Nanobody design against the sulfur carrier protein ThiS

The target is the sulfur carrier protein ThiS from Methylophaga.

Target sequence: MTSNQQVIELNGESIDATDVSSVADLIEQKNMTGGRFVVVVNDEVVPKSSWAQTSINAGDKVDIMSPISGG

Starting nanobody: QVQLQESGGGLVQAGGSLRLSCAASGYLSDYLMMGWYRQAPGKEREFVAAIFGETYTEYADSVKGRFTISRDNAKNTVYLQMNSLKPEDTAVYYCAARRRSNLQETYWGQGTQVTVSS

In silico complex, binder last:
């Protein structure tokens, strides 16, 4: 395994986040822009106004949840 | 197991106020999210308001400025203060919760009816 891979836990599952540096980048990578949801990083809520400034690092625990359930 | 019990629903005139309560089993600190959803007859269930952690809140656009969610850790209870009620607020209101240990699973209360007459 190369040392360049960045792995995080997203919603309980390990994912490759090598090209993700911020919460905003993660949301864009997952095609979740424009939706209503809440992001939690290492058990702390990250408000939308902070997504671009909040780093994603290897080993981070990230949870994304929608208060608005699409059904 | 998670148990949620709503109270405070009823019949109220338009422009009036109601305060809903949701008592949760265990400690409120076990839940990252506590919130309220509502369902009118023939409609899909819709989001109303939620509190995440201690202070982070979200509201549906239709209720912003009229409804306030809050929590009382001593009573393990979350409240929804509903002011300036309108007939279109008529619905069954459900308490919802998600545990810190599993944020992908939503637990629901049994619901409490709110009826706003004009």
């Amino acid at each position: 395994m190369t040392s360049n891979q960045q792995v995080i836990e997203l919603n309980g599952e390990s994912i490759d986040a090598t090209d993700v540096s911020s919460v905003a980048d993660l949301i864009e990578q997952k095609n979740m822009t424009g939706g209503r949801f809440v992001v939690v990083v290492n058990d702390e809520v990250v408000p939308k106004s902070s997504w671009a400034q909040t780093s994603i690092n290897a080993g981070d625990k990230v949870d994304i949840m929608s208060p608005i359930s699409g059904g | 197991q998670v148990q949620l019990q709503e109270s405070g629903g009823g019949l109220v005139q338009a422009g009036g106020s109601l305060r809903l309560s949701c008592a949760a089993s265990g400690y409120l600190s076990d839940y990252l999210m506590m919130g309220w959803y509502r369902q009118a007859p023939g409609k899909e269930r819709e989001f109303v308001a939620a509190i995440f952690g201690e202070t982070y809140t979200e509201y549906a656009d239709s209720v912003k400025g009229r409804f306030t969610i809050s929590r009382d850790n001593a009573k393990n209870t979350v409240y929804l203060q509903m002011n300036s009620l309108k007939p279109e607020d008529t619905a069954v209101y459900y308490c919802a919760a998600r545990r810190r240990s599993n944020l992908q699973e939503t637990y629901w209360g049994q619901g409490t009816q709110v009826t706003v007459s004009s």

All structures and outcomes here are computed predictions, and none has been confirmed by experiment.

Trial 1 makes L32→Y/R98→K in the nanobody. L32 in CDR1 rests against target V40 and M65, while R98 in CDR3 touches target M65 and hydrogen-bonds to the S66 backbone. The variant scores below the starting design, which remains the baseline. The model cannot place it reliably. Tyrosine may be too bulky here, or lysine may be a poor substitute for arginine's branched hydrogen-bonding group.

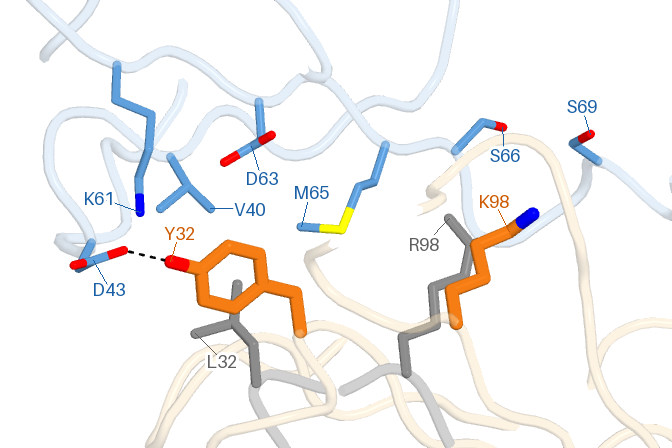
L32→Y/R98→K near target V40, M65 and S66, with old side chains gray, new ones orange and target residues blue. In every panel, a dashed line is a polar contact in that particular model; the text follows the consensus of the predictions, so the two can differ.

Trial 2 is E58→R/L103→F. E58 in CDR2 only grazes target V38, and L103 in CDR3 lies against target D63 and M65. Together the mutations are predicted to impair binding. No dependable pose emerges, so either the charge reversal or the larger ring could be responsible.

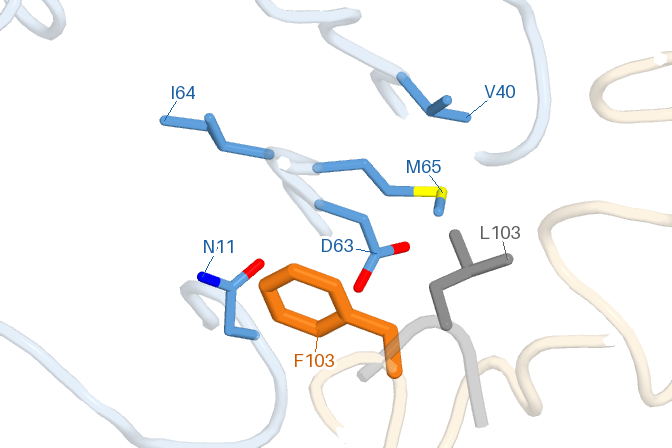
L103→F beside target N11, D63 and M65.

Trial 3, M33→F/T106→Q, changes a CDR1 and a CDR3 residue that have no consistent contact with the target. Predicted binding is essentially unchanged, and the baseline stays. The new F33 reaches target P67, but this brings no evident net gain.

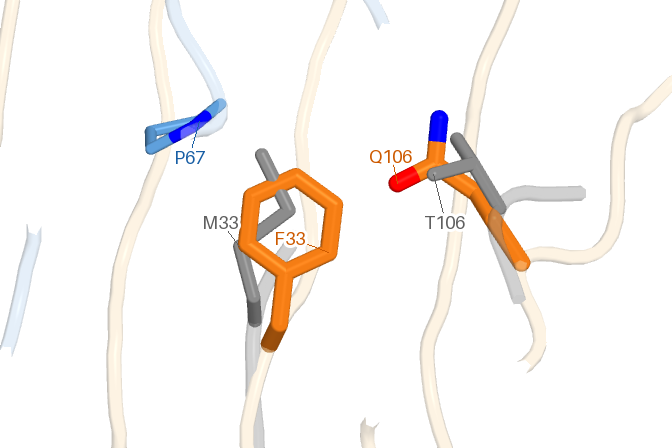
M33→F/T106→Q with target P67.

Trial 4 introduces F52→M/Q104→S. F52 in CDR2 covers a hydrophobic patch of target V38, M65 and P67, and Q104 in CDR3 hydrogen-bonds to target N11. By the model, this variant is less likely to bind. Its placement is uncertain. Flexible methionine may cover the patch less well than a flat ring, and serine may be too short to keep the hydrogen bond.

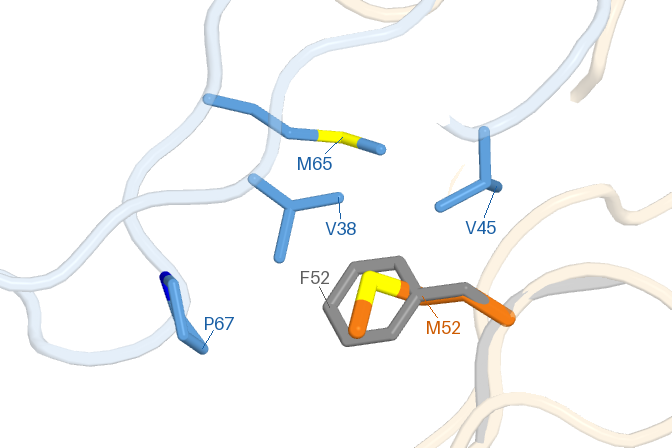
F52→M laid onto the baseline pose, near target V38, M65 and P67.

Trial 5 makes F52→M/Y56→L, replacing two CDR2 aromatics. F52 sits on the same patch, and Y56 meets target V38, V45 and P47. The design is predicted to bind more weakly and has no well-defined pose. Both F52→M variants point to a need for the ring, although neither tests that mutation alone.

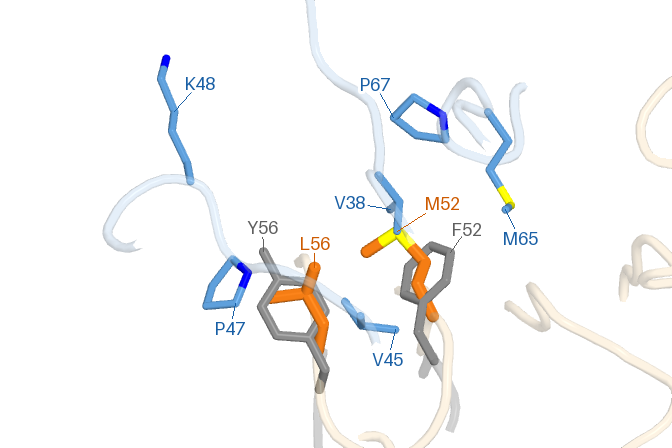
F52→M/Y56→L among target V38, V45, P47, M65 and P67.

Trial 6, L32→W/R98→I, returns to the leucine on target V40 and M65 and the arginine bonded to the target S66 backbone. It scores below the baseline, with no trustworthy placement. Isoleucine cannot make a side-chain hydrogen bond, and tryptophan may crowd the space that leucine fills.

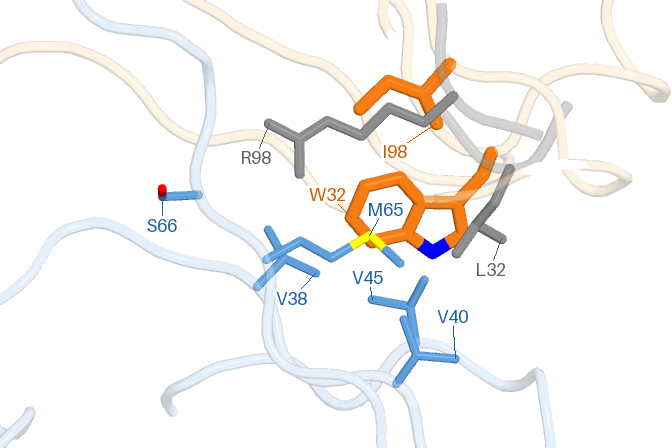
L32→W/R98→I near target V40, M65 and S66.

Trial 7 is L32→P/F52→Y. Both old residues touch target M65, with L32 also on target V40 and F52 on target V38 and P67. The pair is predicted to improve binding and becomes the baseline. The nanobody shifts position: P32 now meets target D63, while Y52 keeps target V38 and M65 and hydrogen-bonds to the I68 backbone.

Binder M33 and Y37 also engage target I68, and binder F47 reaches target S69. In exchange, binder Y56 leaves target V38, and binder Y59 loses its backbone hydrogen bond to target R36. A better grip on the target's C-terminal tail may explain the gain, but neither mutation can be credited alone.

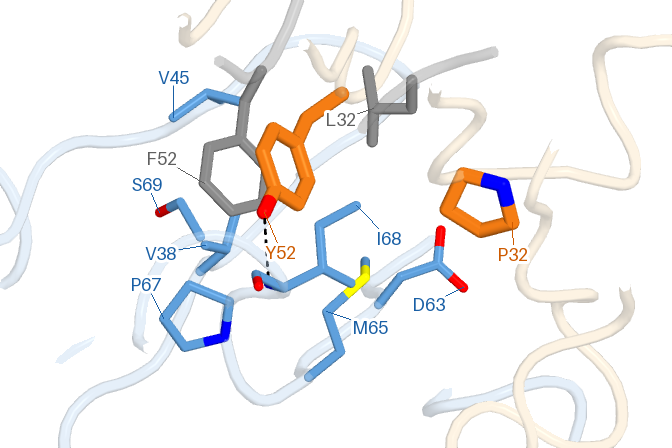
L32→P/F52→Y with target V38, D63, M65 and I68.

Trial 8 makes G53→S/E58→L/R100→L. In CDR2, G53 brushes target V40 and D43, and E58 hydrogen-bonds to target S69. R100 in CDR3 forms salt bridges with target D43 and D63, touches target G12 and lies near the positive target K61. The variant scores far below the baseline, and its pose is unresolved. Leucine side chains supply neither salt bridges nor hydrogen bonds, which probably contributes to the loss.

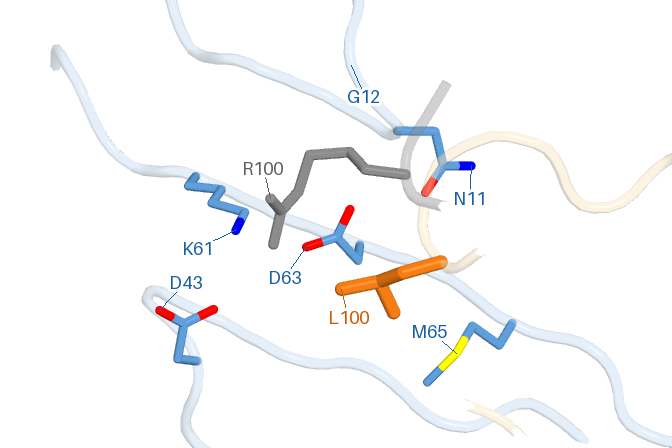
R100→L near target G12, D43, K61 and D63.

Trial 9 is E54→L/T55→S/R99→L. E54 in CDR2 pairs backbone to backbone with target D43, bringing two negative side chains close. Its neighbor T55 hydrogen-bonds to target E44, and R99 in CDR3 has no lasting contact. The design is predicted to bind more tightly, and all three mutations carry forward. L54 keeps the backbone bond and nestles against target D43, S55 only skims target E44, and L99 still makes no stable contact. Relief of charge repulsion is a plausible reason, though it is not tested separately.

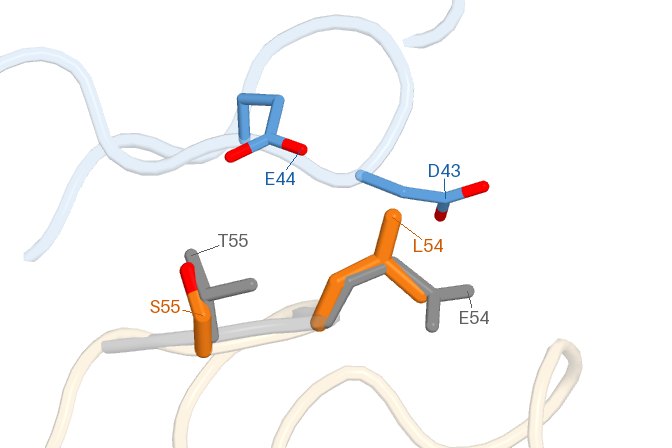
E54→L/T55→S beside target D43 and E44.

Trial 10 makes M33→F/S101→P. M33 lies on target I68, and S101 in CDR3 lightly touches target N11. The result scores below the baseline. F33 contacts target M65 and I68, P101 remains marginal, and binder A50 loses contact with target I68. The ring may disturb nearby packing in this particular sequence, but the cause is uncertain.

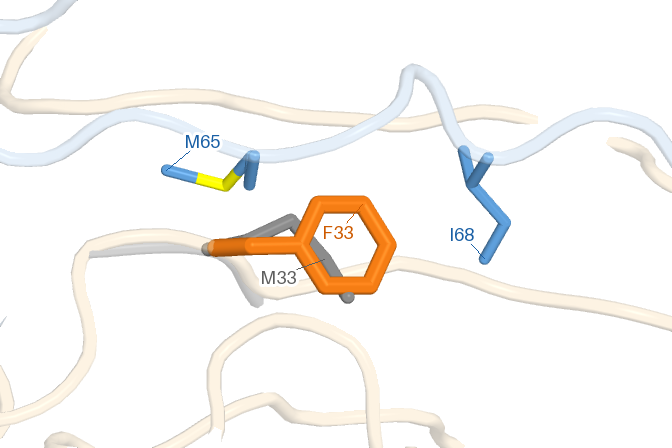
M33→F with target M65 and I68.

Trial 11 is M34→V/S101→P/T106→Q. Neither M34 in CDR1 nor T106 has a stable target contact, and S101 just reaches target N11. The model makes this design more likely to bind, so it becomes the baseline. V34 has no steady contact either, while P101 and Q106 merely brush target N11 and I68, respectively. Binder Y37, A50 and R98 all lose interactions with target I68. The contacts do not explain the gain.

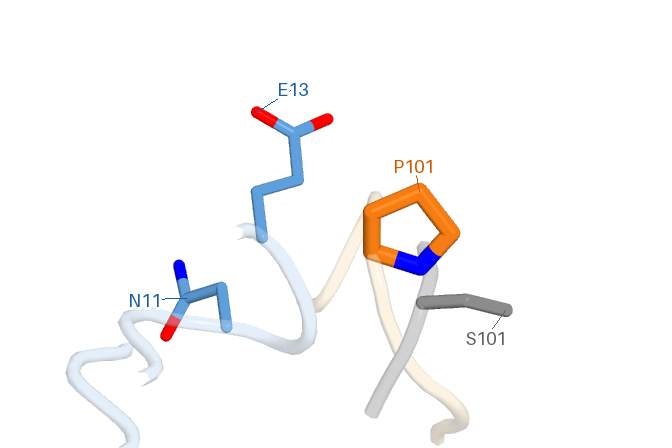
S101→P near target N11 and E13.

Trial 12 introduces P32→Y/R100→D/L103→Q. All three old residues touch target D63, R100 with a salt bridge. R100 also meets target N11 and G12, and L103 target N11 and M65. Binding is predicted to be much weaker, and the model finds no convincing pose. Aspartate would put a negative charge beside target D63, and glutamine would offer target M65 a less hydrophobic partner.

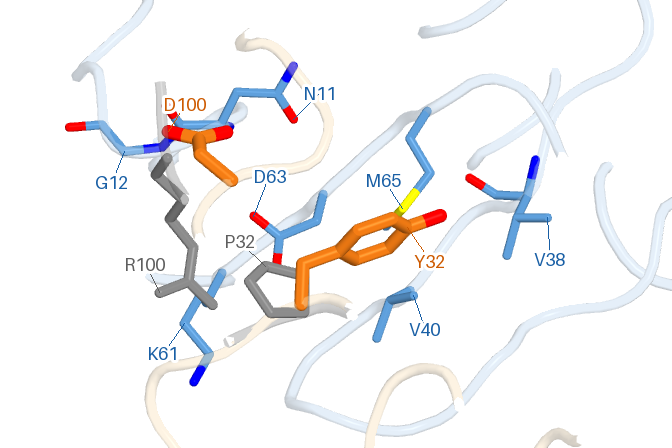
P32→Y/R100→D laid onto the baseline pose, near target N11, G12, K61 and D63.

Trial 13 makes P32→Y/S55→K/L103→A. P32 rests on target D63, S55 grazes target E44, and L103 spans target N11, D63 and M65. This variant is far less likely to bind, by the model, and cannot be placed with confidence. Alanine may leave a gap where leucine sat, while tyrosine may again be too large at position 32.

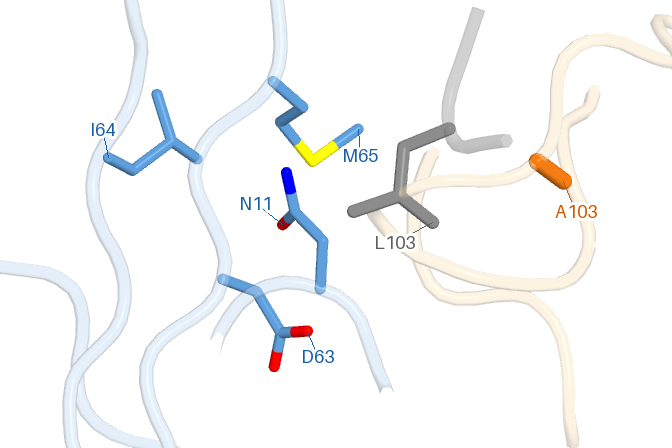
L103→A beside target N11, D63 and M65.

Trial 14 is M33→F/Y52→F. M33 touches target I68, and Y52 covers target V38, M65 and I68 while hydrogen-bonding to that isoleucine's backbone. The design scores above the baseline and replaces it. Both phenylalanines keep the packing partners of the old residues, though the hydrogen bond is gone. Binder P32 gains target M65, and binder R100 now leans against target K61. The hydroxyl thus seems dispensable here. Given trials 3 and 10, the value of F33 probably depends on the residues around it.

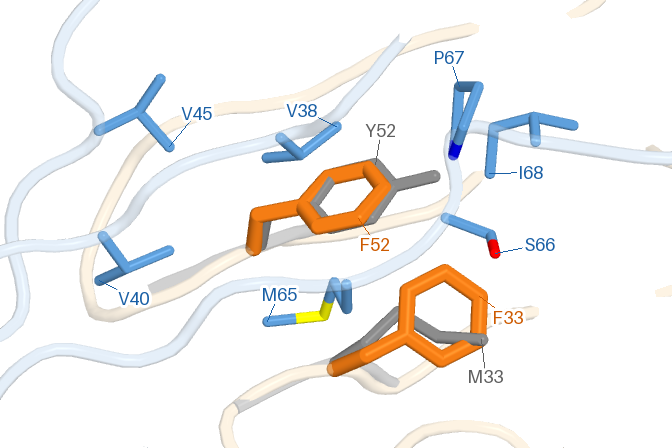
M33→F/Y52→F among target V38, M65 and I68.

Trial 15 makes F52→L/R98→N/L103→K. F52 covers target V38, M65 and I68, R98 bonds to the target S66 backbone, and L103 contacts target N11, D63 and M65. The mutations are predicted to impair binding severely. No reliable structure results, but losing the ring, shortening the hydrogen-bond donor and placing a charge by target M65 could each contribute.

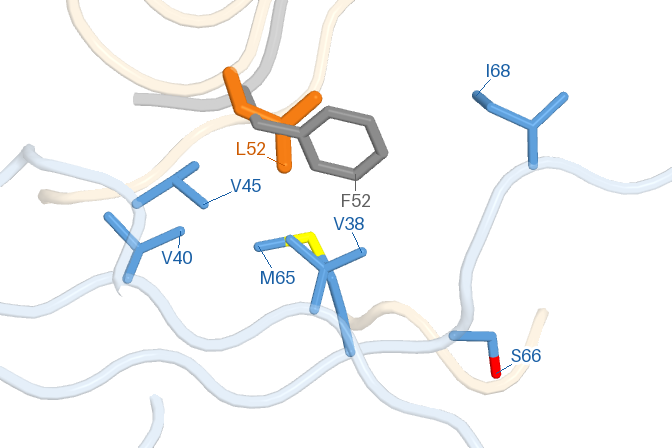
F52→L laid onto the baseline pose, near target V38, M65 and I68.

Trial 16 is L54→M/R98→H/P101→S. L54 lies against target D43 and pairs with its backbone, R98 bonds to target S66, and P101 now touches target E13. The variant falls far below the baseline, with its placement in doubt. Histidine may not reach the backbone that arginine holds, and serine may loosen a loop that proline stiffens.

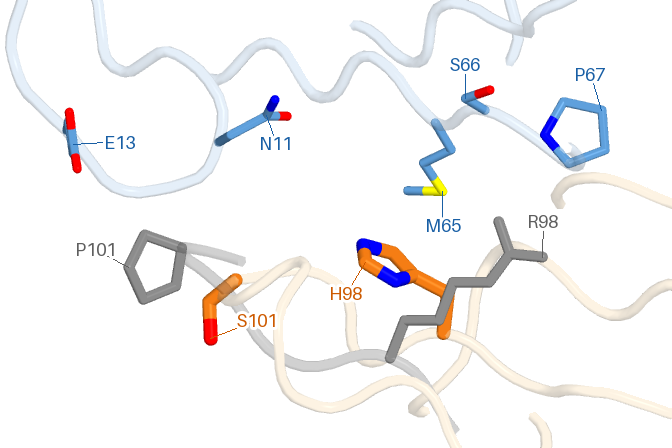
R98→H/P101→S near target N11, E13 and S66.

Trial 17 introduces P32→Y/R100→N/P101→V. P32 sits on target D63 and M65, and P101 on target E13. R100 salt-bridges to target D63 and touches target N11, G12 and K61. The design is predicted to bind far more weakly and settles into no clear pose. Loss of the salt bridge and extra bulk at position 32 are both plausible causes.

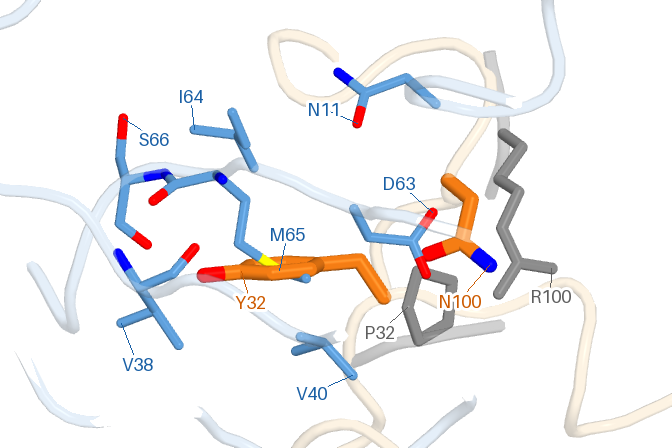
P32→Y/R100→N laid onto the baseline pose, near target N11, D63 and M65.

Trial 18 makes G53→R/S55→T/P101→G. G53 skims target V40 and D43, S55 now hydrogen-bonds to target E44, and P101 rests on target E13. The variant scores far below the baseline. R53 gains a salt bridge to target E44 and a hydrogen bond to the D43 backbone, but T55 loses steady contact and G101 only brushes target K61. The nanobody moves, taking P32 off target D63 and M65 and sliding F33 from target I68 to M65 and P67. The new polar contacts apparently do not repay the disturbed packing.

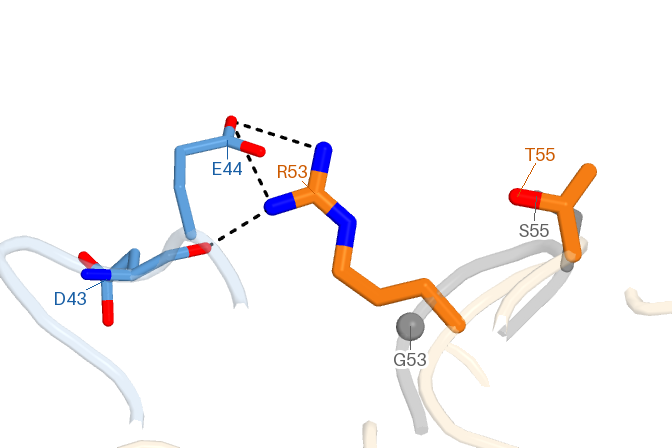
G53→R/S55→T beside target D43 and E44, with the old binder laid onto the new pose.

The best design comes from trial 14 and scores far above the start, with a confidently predicted interface. It carries L32→P/M33→F/M34→V/E54→L/T55→S/R99→L/S101→P/T106→Q, and position 52 is back to phenylalanine.

Final nanobody: QVQLQESGGGLVQAGGSLRLSCAASGYLSDYPFVGWYRQAPGKEREFVAAIFGLSYTEYADSVKGRFTISRDNAKNTVYLQMNSLKPEDTAVYYCAARLRPNLQEQYWGQGTQVTVSS

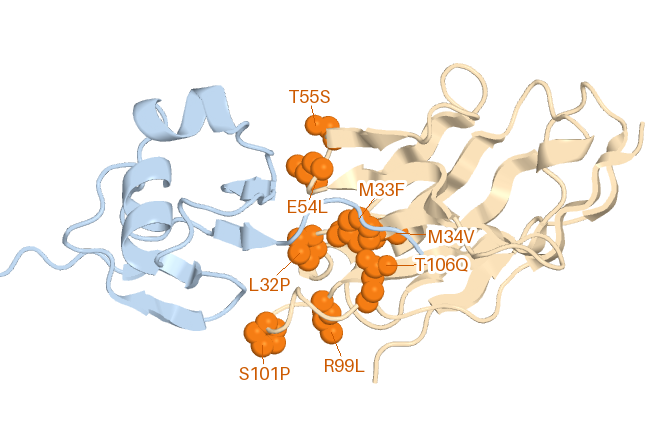
The final complex, with the target pale blue, the binder pale orange and side chains that differ from the start as orange spheres.

The predictions favor hydrophobic cover for target V38, M65 and I68. On the binder, that means an aromatic ring at 52, a compact proline at 32, leucine at 103 and, in the final setting, phenylalanine at 33. They also favor two binder arginines, R98 for the target S66 backbone and R100 for a salt bridge to target D63. Facing the acidic target D43 and E44, the preferred pair is an uncharged L54 that keeps the backbone pairing and a small, hydrogen-bonding S55. Around the edges, binder P101 meets target E13 and binder Y56 meets target V45, while framework Y37, R45 and F47 hold the target's tail.

The predictions argue against large aromatics at binder position 32, nonaromatic residues at 52, a negative charge at 54 or 100, and replacement of G53, R98, R100 or L103. Because every trial combines mutations, these preferences are inferences from combinations, best supported where several different replacements point the same way.